# Fitting an antibody to a charged face of an ArsR family regulator

A surface that mixes charged and oily side chains poses an awkward chemical problem. A binder must cover the nonpolar parts, yet each charge it takes out of water needs a new partner. Here that surface belongs to an ArsR family transcriptional regulator from Lactobacillaceae, possibly a single domain of it, and the binder is an antibody Fv.

Target sequence: MEKERTLAAFAAVMPAFAIFQDARRQQLMTELCCKEELTVNELTATTSLSRPAVSHHLKLMLDAGVIKVRQVGVERRYSPNLAPVIAQLKELTTALES

Starting heavy and light chains: VH: QVQLKQSDAELVKPGASVKISCKASGYTFNDATDHWVKQKPEQGLDWIGYIIPLIDTTKYNEKFKDKVTLTADKSSSTASMHLNSLTSEDSAVYFCKREYEEFTYWGQGTTLTVSS VL: DILMTQSHKFMSTSVGDRVSITCKASQDIDIDLAWYQQKPGRSPKVLIYSASNRHTGVPDRFTGSGSGTDFTLTISNVQSEDLTDYFCQQDLEPPLTFGVGTKLELK

Folding the sequences together gives this model.
Amino acid sequence: MEKERTLAAFAAVMPAFAIFQDARRQQLMTELCCKEELTVNELTATTSLSRPAVSHHLKLMLDAGVIKVRQVGVERRYSPNLAPVIAQLKELTTALES
Amino acid sequence: QVQLKQSDAELVKPGASVKISCKASGYTFNDATDHWVKQKPEQGLDWIGYIIPLIDTTKYNEKFKDKVTLTADKSSSTASMHLNSLTSEDSAVYFCKREYEEFTYWGQGTTLTVSS
Amino acid sequence: DILMTQSHKFMSTSVGDRVSITCKASQDIDIDLAWYQQKPGRSPKVLIYSASNRHTGVPDRFTGSGSGTDFTLTISNVQSEDLTDYFCQQDLEPPLTFGVGTKLELK
């Protein structure tokens, strides 16, 4: 096991783990995975959270890189960005198995 | 109840650097967003940037990116703003603002005076 | 950058009146707008978040309205302590810009 590789792999995936420790962010991600692309208002309708609370959590997820946003006219539409997270998890698994 | 206490007023010479801190007491959220705002009376309020301690990310207003560095220490619930290469244009009151969901808390402000 | 315009830097009113302070965004910001009150020598205090929601502890006489680009803070039954500065801020996307403020003063 290469110590530096393993520590780097942990560091790379740690933002995603920090984000998904919160059940509300897990729920938001699950909705996005199921429906592909949603607005903040559509996501708010699926939760018991207020719109500013949902917006706050989406901002954290966006800054962590686990979701992405697309501007369509005046509308902001959010979608999953899990390919990087999956790659980071695969690298961590590889590092731990070596 | 969340309270934000900022470091004391600073009087510094041009060319120096300064660190302004903002410490939370009471209930605090590690996944809050810590904003910094500059206020000069005739220029209003300028948003400097924010830091999200949970994921160690920062966003800067482009006009401040070469002047300011934001850091946070989760264990002490302290956000800090470092200002470099100070000039008289940096003389202002600086506020920290902590946001979590719909909740917003402001620090009391730190007056920075840059004078020869 | 999203420019926030408060068209009136100064507004005159009397205690007991109704006054409306306006804020216009240079592009559609949906409802991602906050209103702040600031007294001289003090830090800002949040009044309204998400265009229309009163923050905890804010009196009912403060009402926020609008969406898109045009926003209004209405103060009904103005009190003497309300004669101070009011700022809007968009919180849709960085830089999270402020309006220049509106000072409410005694007529």
């Amino acid at each position: 096991m290469e110590k530096e590789r393993t520590l780097a792999a942990f560091a790379a995936v740690m933002p995603a783990f920090a984000i998904f420790q919160d059940a509300r962010r897990q729920q938001l991600m699950t909705e996005l995975c199921c429906k592909e692309e949603l607005t903040v208002n559509e996501l708010t309708a699926t939760t018991s959270l207020s719109r500013p609370a949902v917006s706050h959590h989406l901002k954290l997820m966006l800054d962590a890189g686990v979701i992405k946003v697309r501007q369509v006219g005046v509308e902001r539409r959010y979608s999953p960005n899990l390919a990087p997270v999956i790659a980071q998890l695969k690298e961590l698994t590889t590092a731990l198995e070596s | 109840q969340v309270q934000l206490k900022q470091s004391d007023a600073e009087l510094v010479k041009p060319g120096a650097s300064v660190k302004i801190s903002c410490k939370a007491s009471g209930y605090t959220f590690n996944d809050a967003t810590d904003h910094w705002v500059k206020q000069k009376p005739e220029q209003g309020l300028d948003w400097i940037g924010y830091i999200i301690p949970l994921i160690d990310t920062t966003k800067y207003n482009e006009k401040f990116k070469d002047k300011v560095t934001l850091t946070a220490d989760k264990s002490s619930s302290t956000a800090s703003m470092h200002l470099n290469s100070l000039t008289s244009e940096d003389s202002a009151v600086y506020f920290c603002k902590r946001e979590y969901e719909e909740f917003t808390y402001w620090g009391q402000g730190t007056t920075l005076t840059v004078s020869s | 950058d999203i420019l926030m315009t408060q068209s009136h830097k100064f507004m005159s009113t009397s205690v007991g009146d109704r006054v409306s302070i306006t804020c216009k965004a240079s592009q559609d910001i949906d409802i991602d707008l906050a209103w702040y009150q600031q007294k001289p020598g003090r830090s800002p205090k949040v009044l309204i978040y998400s265009a229309s929601n009163r923050h905890t502890g804010v009196p009912d006489r403060f009402t926020g309205s609008g969406s898109g680009t045009d926003f209004t803070l209405t103060i009904s039954n103005v009190q003497s302590e309300d004669l101070t500065d009011y700022f809007c801020q968009q919180d849709l996307e960085p830089p999270l810009t402020f309006g220049v403020g509106t000072k409410l003063e005694l007529k």

All structures here are predictions, and every effect on binding is computed from them, not measured. Residues are numbered sequentially along each chain, without an antibody numbering scheme.

The site is largely helical. In the starting model, the heavy chain covers the target's Pro15, Ala18, Ile19 and Leu60 and meets its Arg24, Arg25, His56 and Asp63. The light chain reaches the target's Arg51, Pro52, Val74 and Arg76. Each variant makes one change to the running best, which at first is the starting design.

## 1. Light Pro95 to Arg

What happens when light Pro95, in CDR-L3, changes to Arg?

Predicted binding is stronger, and this variant becomes the running best. Neither Pro nor Arg holds a steady contact with the target. Elsewhere, however, light Asp91 gains a salt bridge with target Lys59, and heavy Thr57 gains a hydrogen bond to target Asp63. The effect appears indirect: replacing the proline may let the loop and its neighbours settle differently.

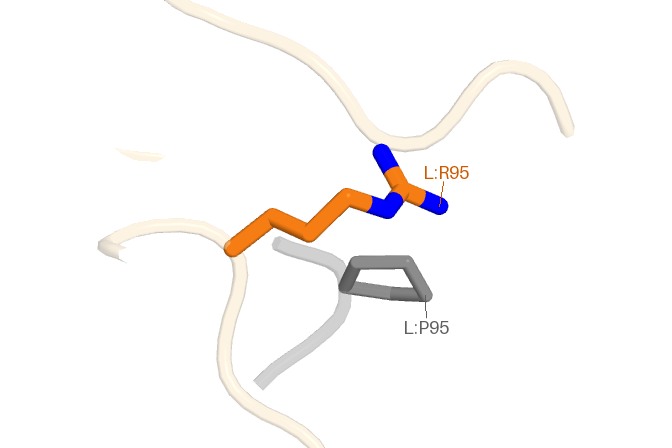
Light Pro95 to Arg, with the old side chain gray and the new one orange; target residues, blue in these close-ups, are too distant to appear here. Each close-up shows one of several predicted models, with close polar atoms joined by dashes; only those that persist from model to model count as bonds in the text.

## 2. Light Leu92 to Lys

How does the design respond to changing light Leu92, in the same loop, to Lys?

Predicted binding is about the same, so Leu stays. Leu rests against target Arg76. Lys gives that up and hydrogen-bonds to the backbone of target Val74, but brings its positive charge near target Arg51. Light Asp91 also loses its salt bridge and backbone hydrogen bond with target Lys59. The gain and the losses may roughly cancel.

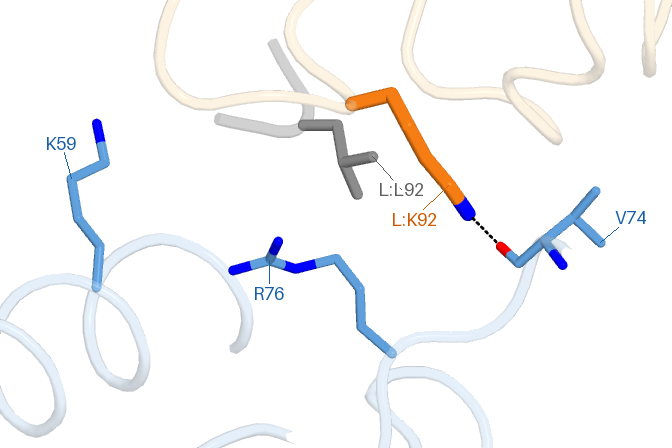
Light Leu92 to Lys, shown with target Lys59, Val74 and Arg76.

## 3. Heavy Tyr100 to Gln

What follows from changing heavy Tyr100, in CDR-H3, to Gln?

The modelled interaction gets much weaker, and Tyr is kept. Tyr lies against target His56 and hydrogen-bonds to target Arg24, whereas Gln only grazes His56. A flexible amide seems a poor substitute for a broad ring, though this variant alone cannot say which lost contact matters more.

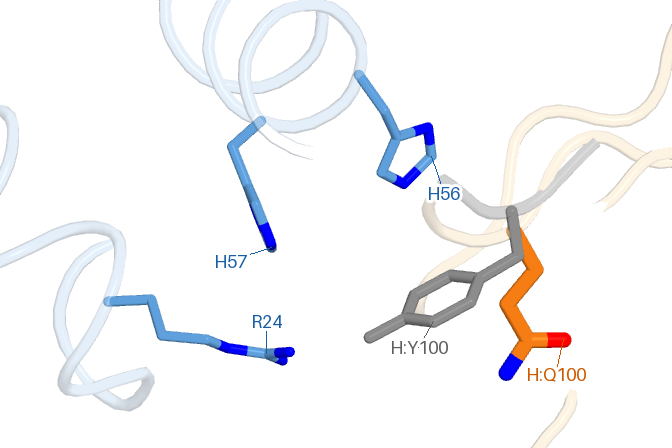
Heavy Tyr100 to Gln, shown with target Arg24, His56 and His57.

## 4. Light Pro94 to Tyr

What is the effect of changing light Pro94, in CDR-L3, to Tyr?

This variant is expected to be a much weaker binder and is set aside. Pro only brushes target Lys59. With Tyr, the antibody shifts on the target, and the new residue lies against target Ser48, making a backbone-to-backbone hydrogen bond. Heavy Tyr50 loses its packing on target Asp63, light Asp91 its salt bridge with Lys59, and light Leu92 its contact with Arg76. The new contact apparently cannot repay that disruption.

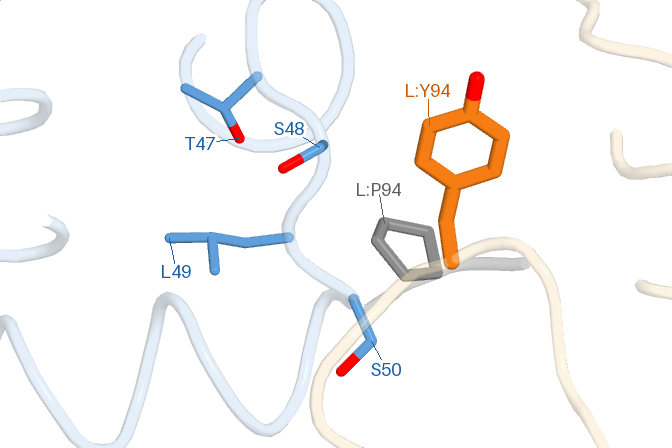
Light Pro94 to Tyr, with the old binder laid onto the new pose, beside target Thr47, Ser48, Leu49 and Ser50.

## 5. Heavy Leu54 to Ser

How does a change from heavy Leu54 to Ser, in CDR-H2, affect the design?

It is predicted to bind far worse, so Leu remains. Leu covers target Ala18, part of a nonpolar helical patch. With Ser, the model finds no reliable placement for the antibody, so there are no new contacts to read. A short, polar side chain probably leaves that patch poorly covered.

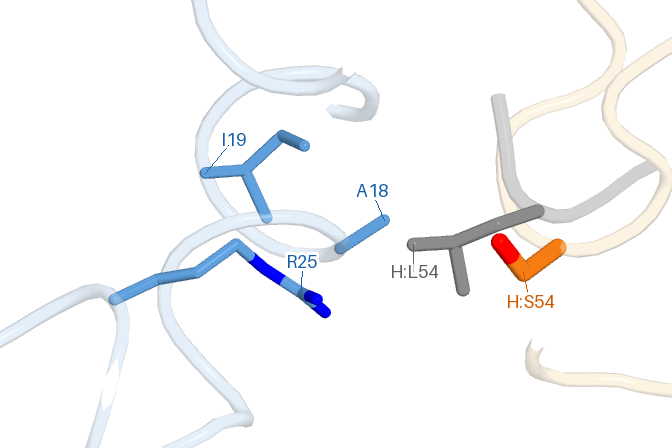
Heavy Leu54 to Ser, laid onto the earlier design's pose, beside target Ala18, Ile19 and Arg25.

## 6. Light Asp32 to Asn

What does changing light Asp32, in CDR-L1, to Asn do?

Predicted binding is much weaker, and the running best keeps Asp. Asp forms a salt bridge with target Arg51, while the Asn variant yields no trustworthy arrangement of the complex. Since Asn has nearly the same shape but is neutral, the negative charge is probably what counts.

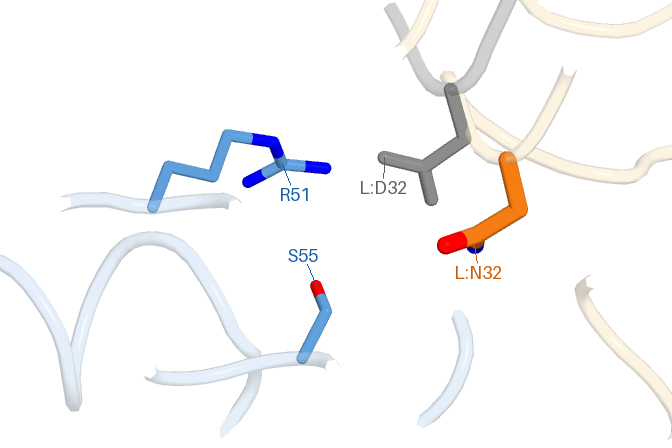
Light Asp32 to Asn, shown with target Arg51 and Ser55.

## 7. Heavy Tyr50 to Leu

How does the design fare when heavy Tyr50, in CDR-H2, changes to Leu?

The modelled interaction gets far weaker, and the change is dropped. Tyr both presses against target Asp63 and hydrogen-bonds to it. With Leu, the docking becomes uncertain. Leu is shorter and offers a carboxylate no hydrogen bond, which may explain the loss.

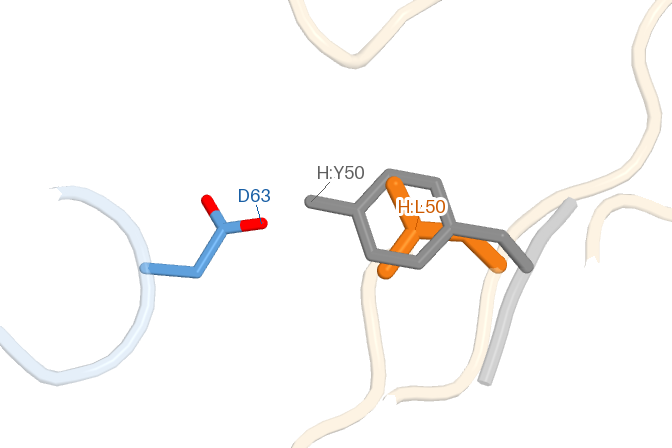
Heavy Tyr50 to Leu, shown with target Asp63.

## 8. Light Asp28 to Ser

What comes of changing light Asp28, in CDR-L1, to Ser?

The variant is predicted to bind better and becomes the running best, carrying light Arg95 with it. Both Asp and Ser sit against target Val74, so the contacts do not explain the gain. One possibility is that a small neutral group is easier to place beside valine than a charge with no salt bridge to the target.

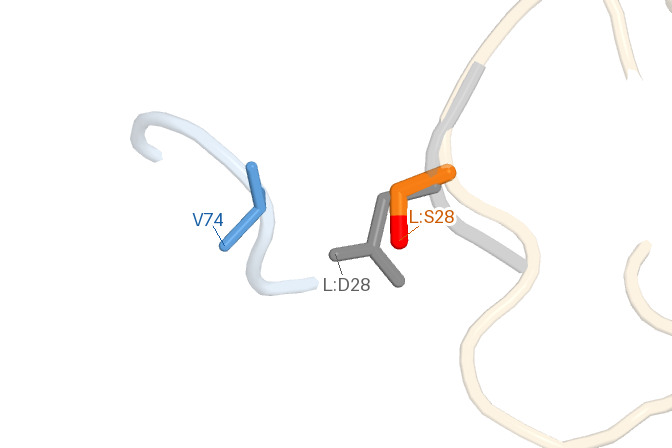
Light Asp28 to Ser, shown with target Val74.

## 9. Heavy Tyr100 to Asn

What happens if heavy Tyr100 changes to Asn?

The result is expected to be a far weaker binder, so Tyr stays. Like Gln, Asn loses the hydrogen bond to target Arg24 and scarcely reaches target His56. Heavy Glu101 now leans on His56, but heavy Glu102 loses its hydrogen bond to target Ser50 and its packing on Pro52. Losing the ring seems to unsettle the neighbouring part of the loop too.

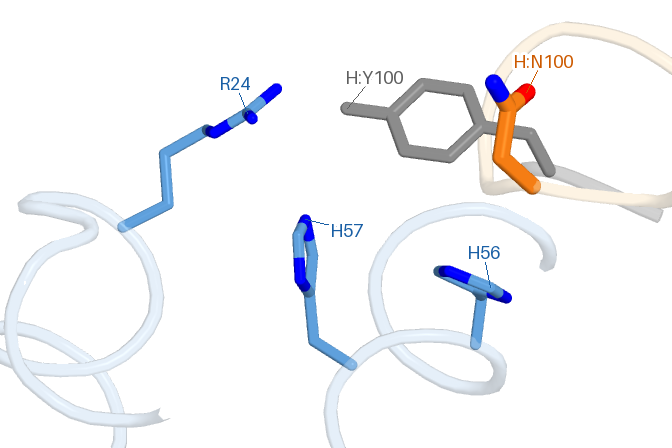
Heavy Tyr100 to Asn, shown with target Arg24, His56 and His57.

## 10. Heavy Tyr100 to Phe

And what if heavy Tyr100 changes to Phe?

Predicted binding is essentially unchanged, and the running best retains Tyr. Phe lacks the hydrogen bond to target Arg24 but still lies against target His56. Taken with Gln and Asn, this suggests that the aromatic ring does most of the work and the hydroxyl adds little.

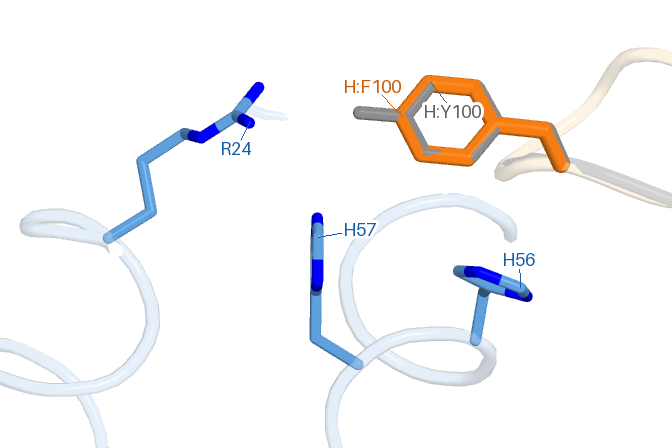
Heavy Tyr100 to Phe, shown with target Arg24, His56 and His57.

## 11. Light Pro94 to Thr

How does changing light Pro94 to Thr turn out?

The variant is predicted to bind much worse, and Pro is retained. In the running best, Pro now sits firmly against target Lys59. With Thr, the model cannot settle on a dependable complex. Since both a large and a small replacement do badly, proline's restraint on the backbone may be what holds this part of the loop in place.

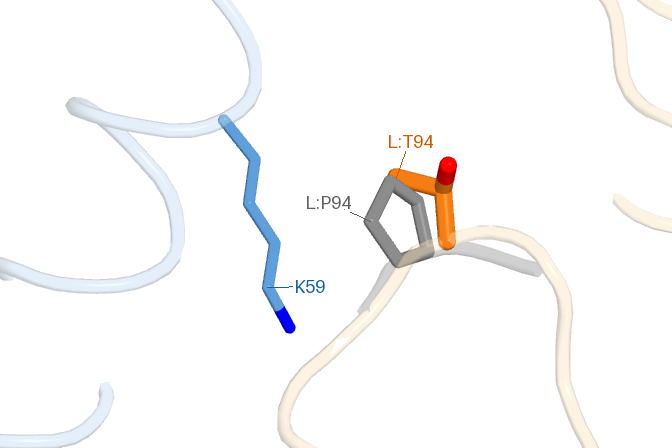
Light Pro94 to Thr, laid onto the earlier design's pose, beside target Lys59.

## 12. Heavy Tyr50 to Trp

What results from changing heavy Tyr50 to Trp?

Predicted binding is far weaker, so Tyr stays. As with Leu, no convincing pose emerges. Trp is aromatic and can donate a hydrogen bond, but it is bulkier and its donor sits elsewhere. Target Asp63 seems to favor the particular reach and shape of tyrosine.

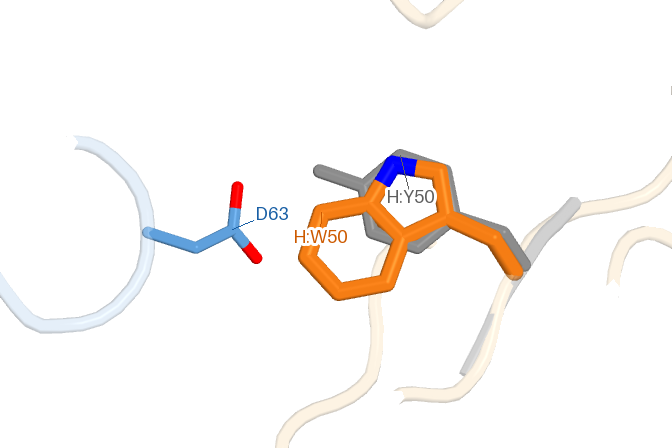
Heavy Tyr50 to Trp, laid onto the earlier design's pose, beside target Asp63.

## 13. Heavy Thr33 to Tyr

What is the outcome of changing heavy Thr33, in CDR-H1, to Tyr?

The modelled interaction gets much stronger, making this variant the running best. Thr makes only glancing contact with target His56 and Leu60. Tyr packs against both and against Lys59, and hydrogen-bonds to Asp63 and the backbone of Lys59. Heavy Leu54 also gains contact with target Ile19, and heavy Glu101 with His56, although heavy Thr57 loses its bond to Asp63. The ring probably fills an underused space along the helix while bringing its hydroxyl to polar partners.

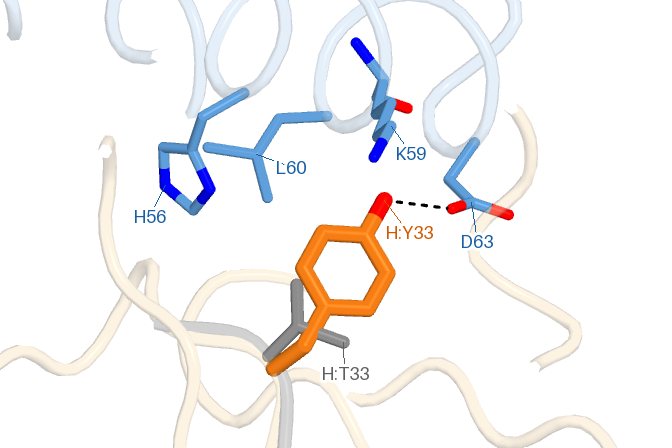
Heavy Thr33 to Tyr, shown with target His56, Lys59, Leu60 and Asp63.

## 14. Light Asp32 to Ile

How does the design respond when light Asp32 changes to Ile?

It is expected to be a much weaker binder, and Asp is kept. The salt bridge to target Arg51 disappears, and Ile merely skims target Ser55. Neither polar Asn nor nonpolar Ile replaces Asp, which strengthens the case for a negative charge here.

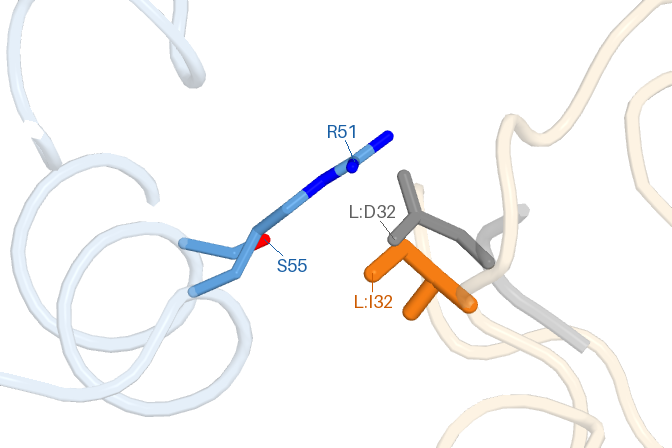
Light Asp32 to Ile, shown with target Arg51 and Ser55.

## 15. Light Ser50 to Arg

What follows when light Ser50, in CDR-L2, changes to Arg?

Predicted binding is weaker, so Ser remains. Ser hardly meets target Pro52, whereas Arg packs against it, so the contacts alone do not account for the loss. A positive charge may be unwelcome in the neighbourhood of target Arg51.

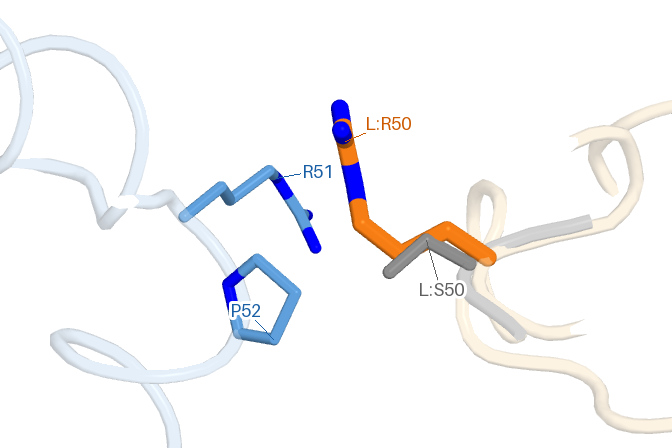
Light Ser50 to Arg, shown with target Arg51 and Pro52.

## What this target wants from a binder

The best design overall is variant 13, which combines light Pro95 to Arg, light Asp28 to Ser and heavy Thr33 to Tyr. It is predicted to bind far better than the starting design, and its interface is modelled with confidence.

Final heavy and light chains: VH: QVQLKQSDAELVKPGASVKISCKASGYTFNDAYDHWVKQKPEQGLDWIGYIIPLIDTTKYNEKFKDKVTLTADKSSSTASMHLNSLTSEDSAVYFCKREYEEFTYWGQGTTLTVSS VL: DILMTQSHKFMSTSVGDRVSITCKASQSIDIDLAWYQQKPGRSPKVLIYSASNRHTGVPDRFTGSGSGTDFTLTISNVQSEDLTDYFCQQDLEPRLTFGVGTKLELK

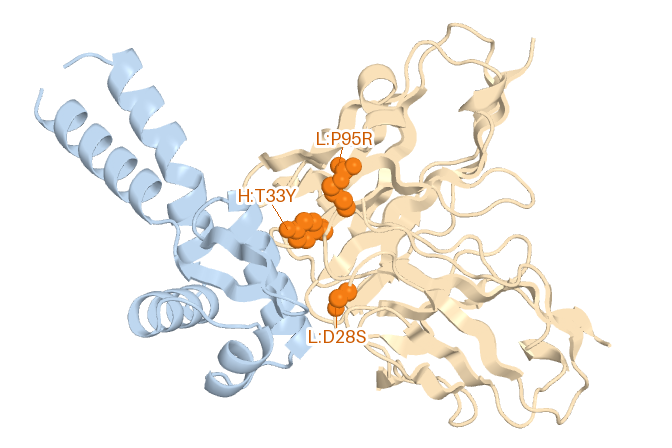
The whole final complex, with the target pale blue, the binder pale orange and the side chains that differ from the start as orange spheres.

The predictions favor aromatic side chains along the target helix running from His56 to Asp63: Tyr at heavy 33 and 50, and Tyr or Phe at heavy 100. They also favor nonpolar cover for target Ala18 and Ile19, supplied by heavy Leu54 alongside the untested heavy Ile55.

Acidic residues meet the target's basic ones. Light Asp32 opposite Arg51 is the best-supported case. Light Asp30, Asp91 and Glu93 and heavy Asp31 and Glu101 also form salt bridges, though none is changed here. Beside target Val74, the predictions prefer neutral Ser to Asp at light 28. In CDR-L3 they favor Pro at 94 and Arg at 95, probably through the shape of the loop.

The predictions argue against amides at heavy 100, Leu or Trp at heavy 50, Ser at heavy 54, loss of the charge at light 32, replacement of light Pro94, and Arg at light 50. An added contact seems to help most when it suits the local charge and leaves the rest of the interface in place.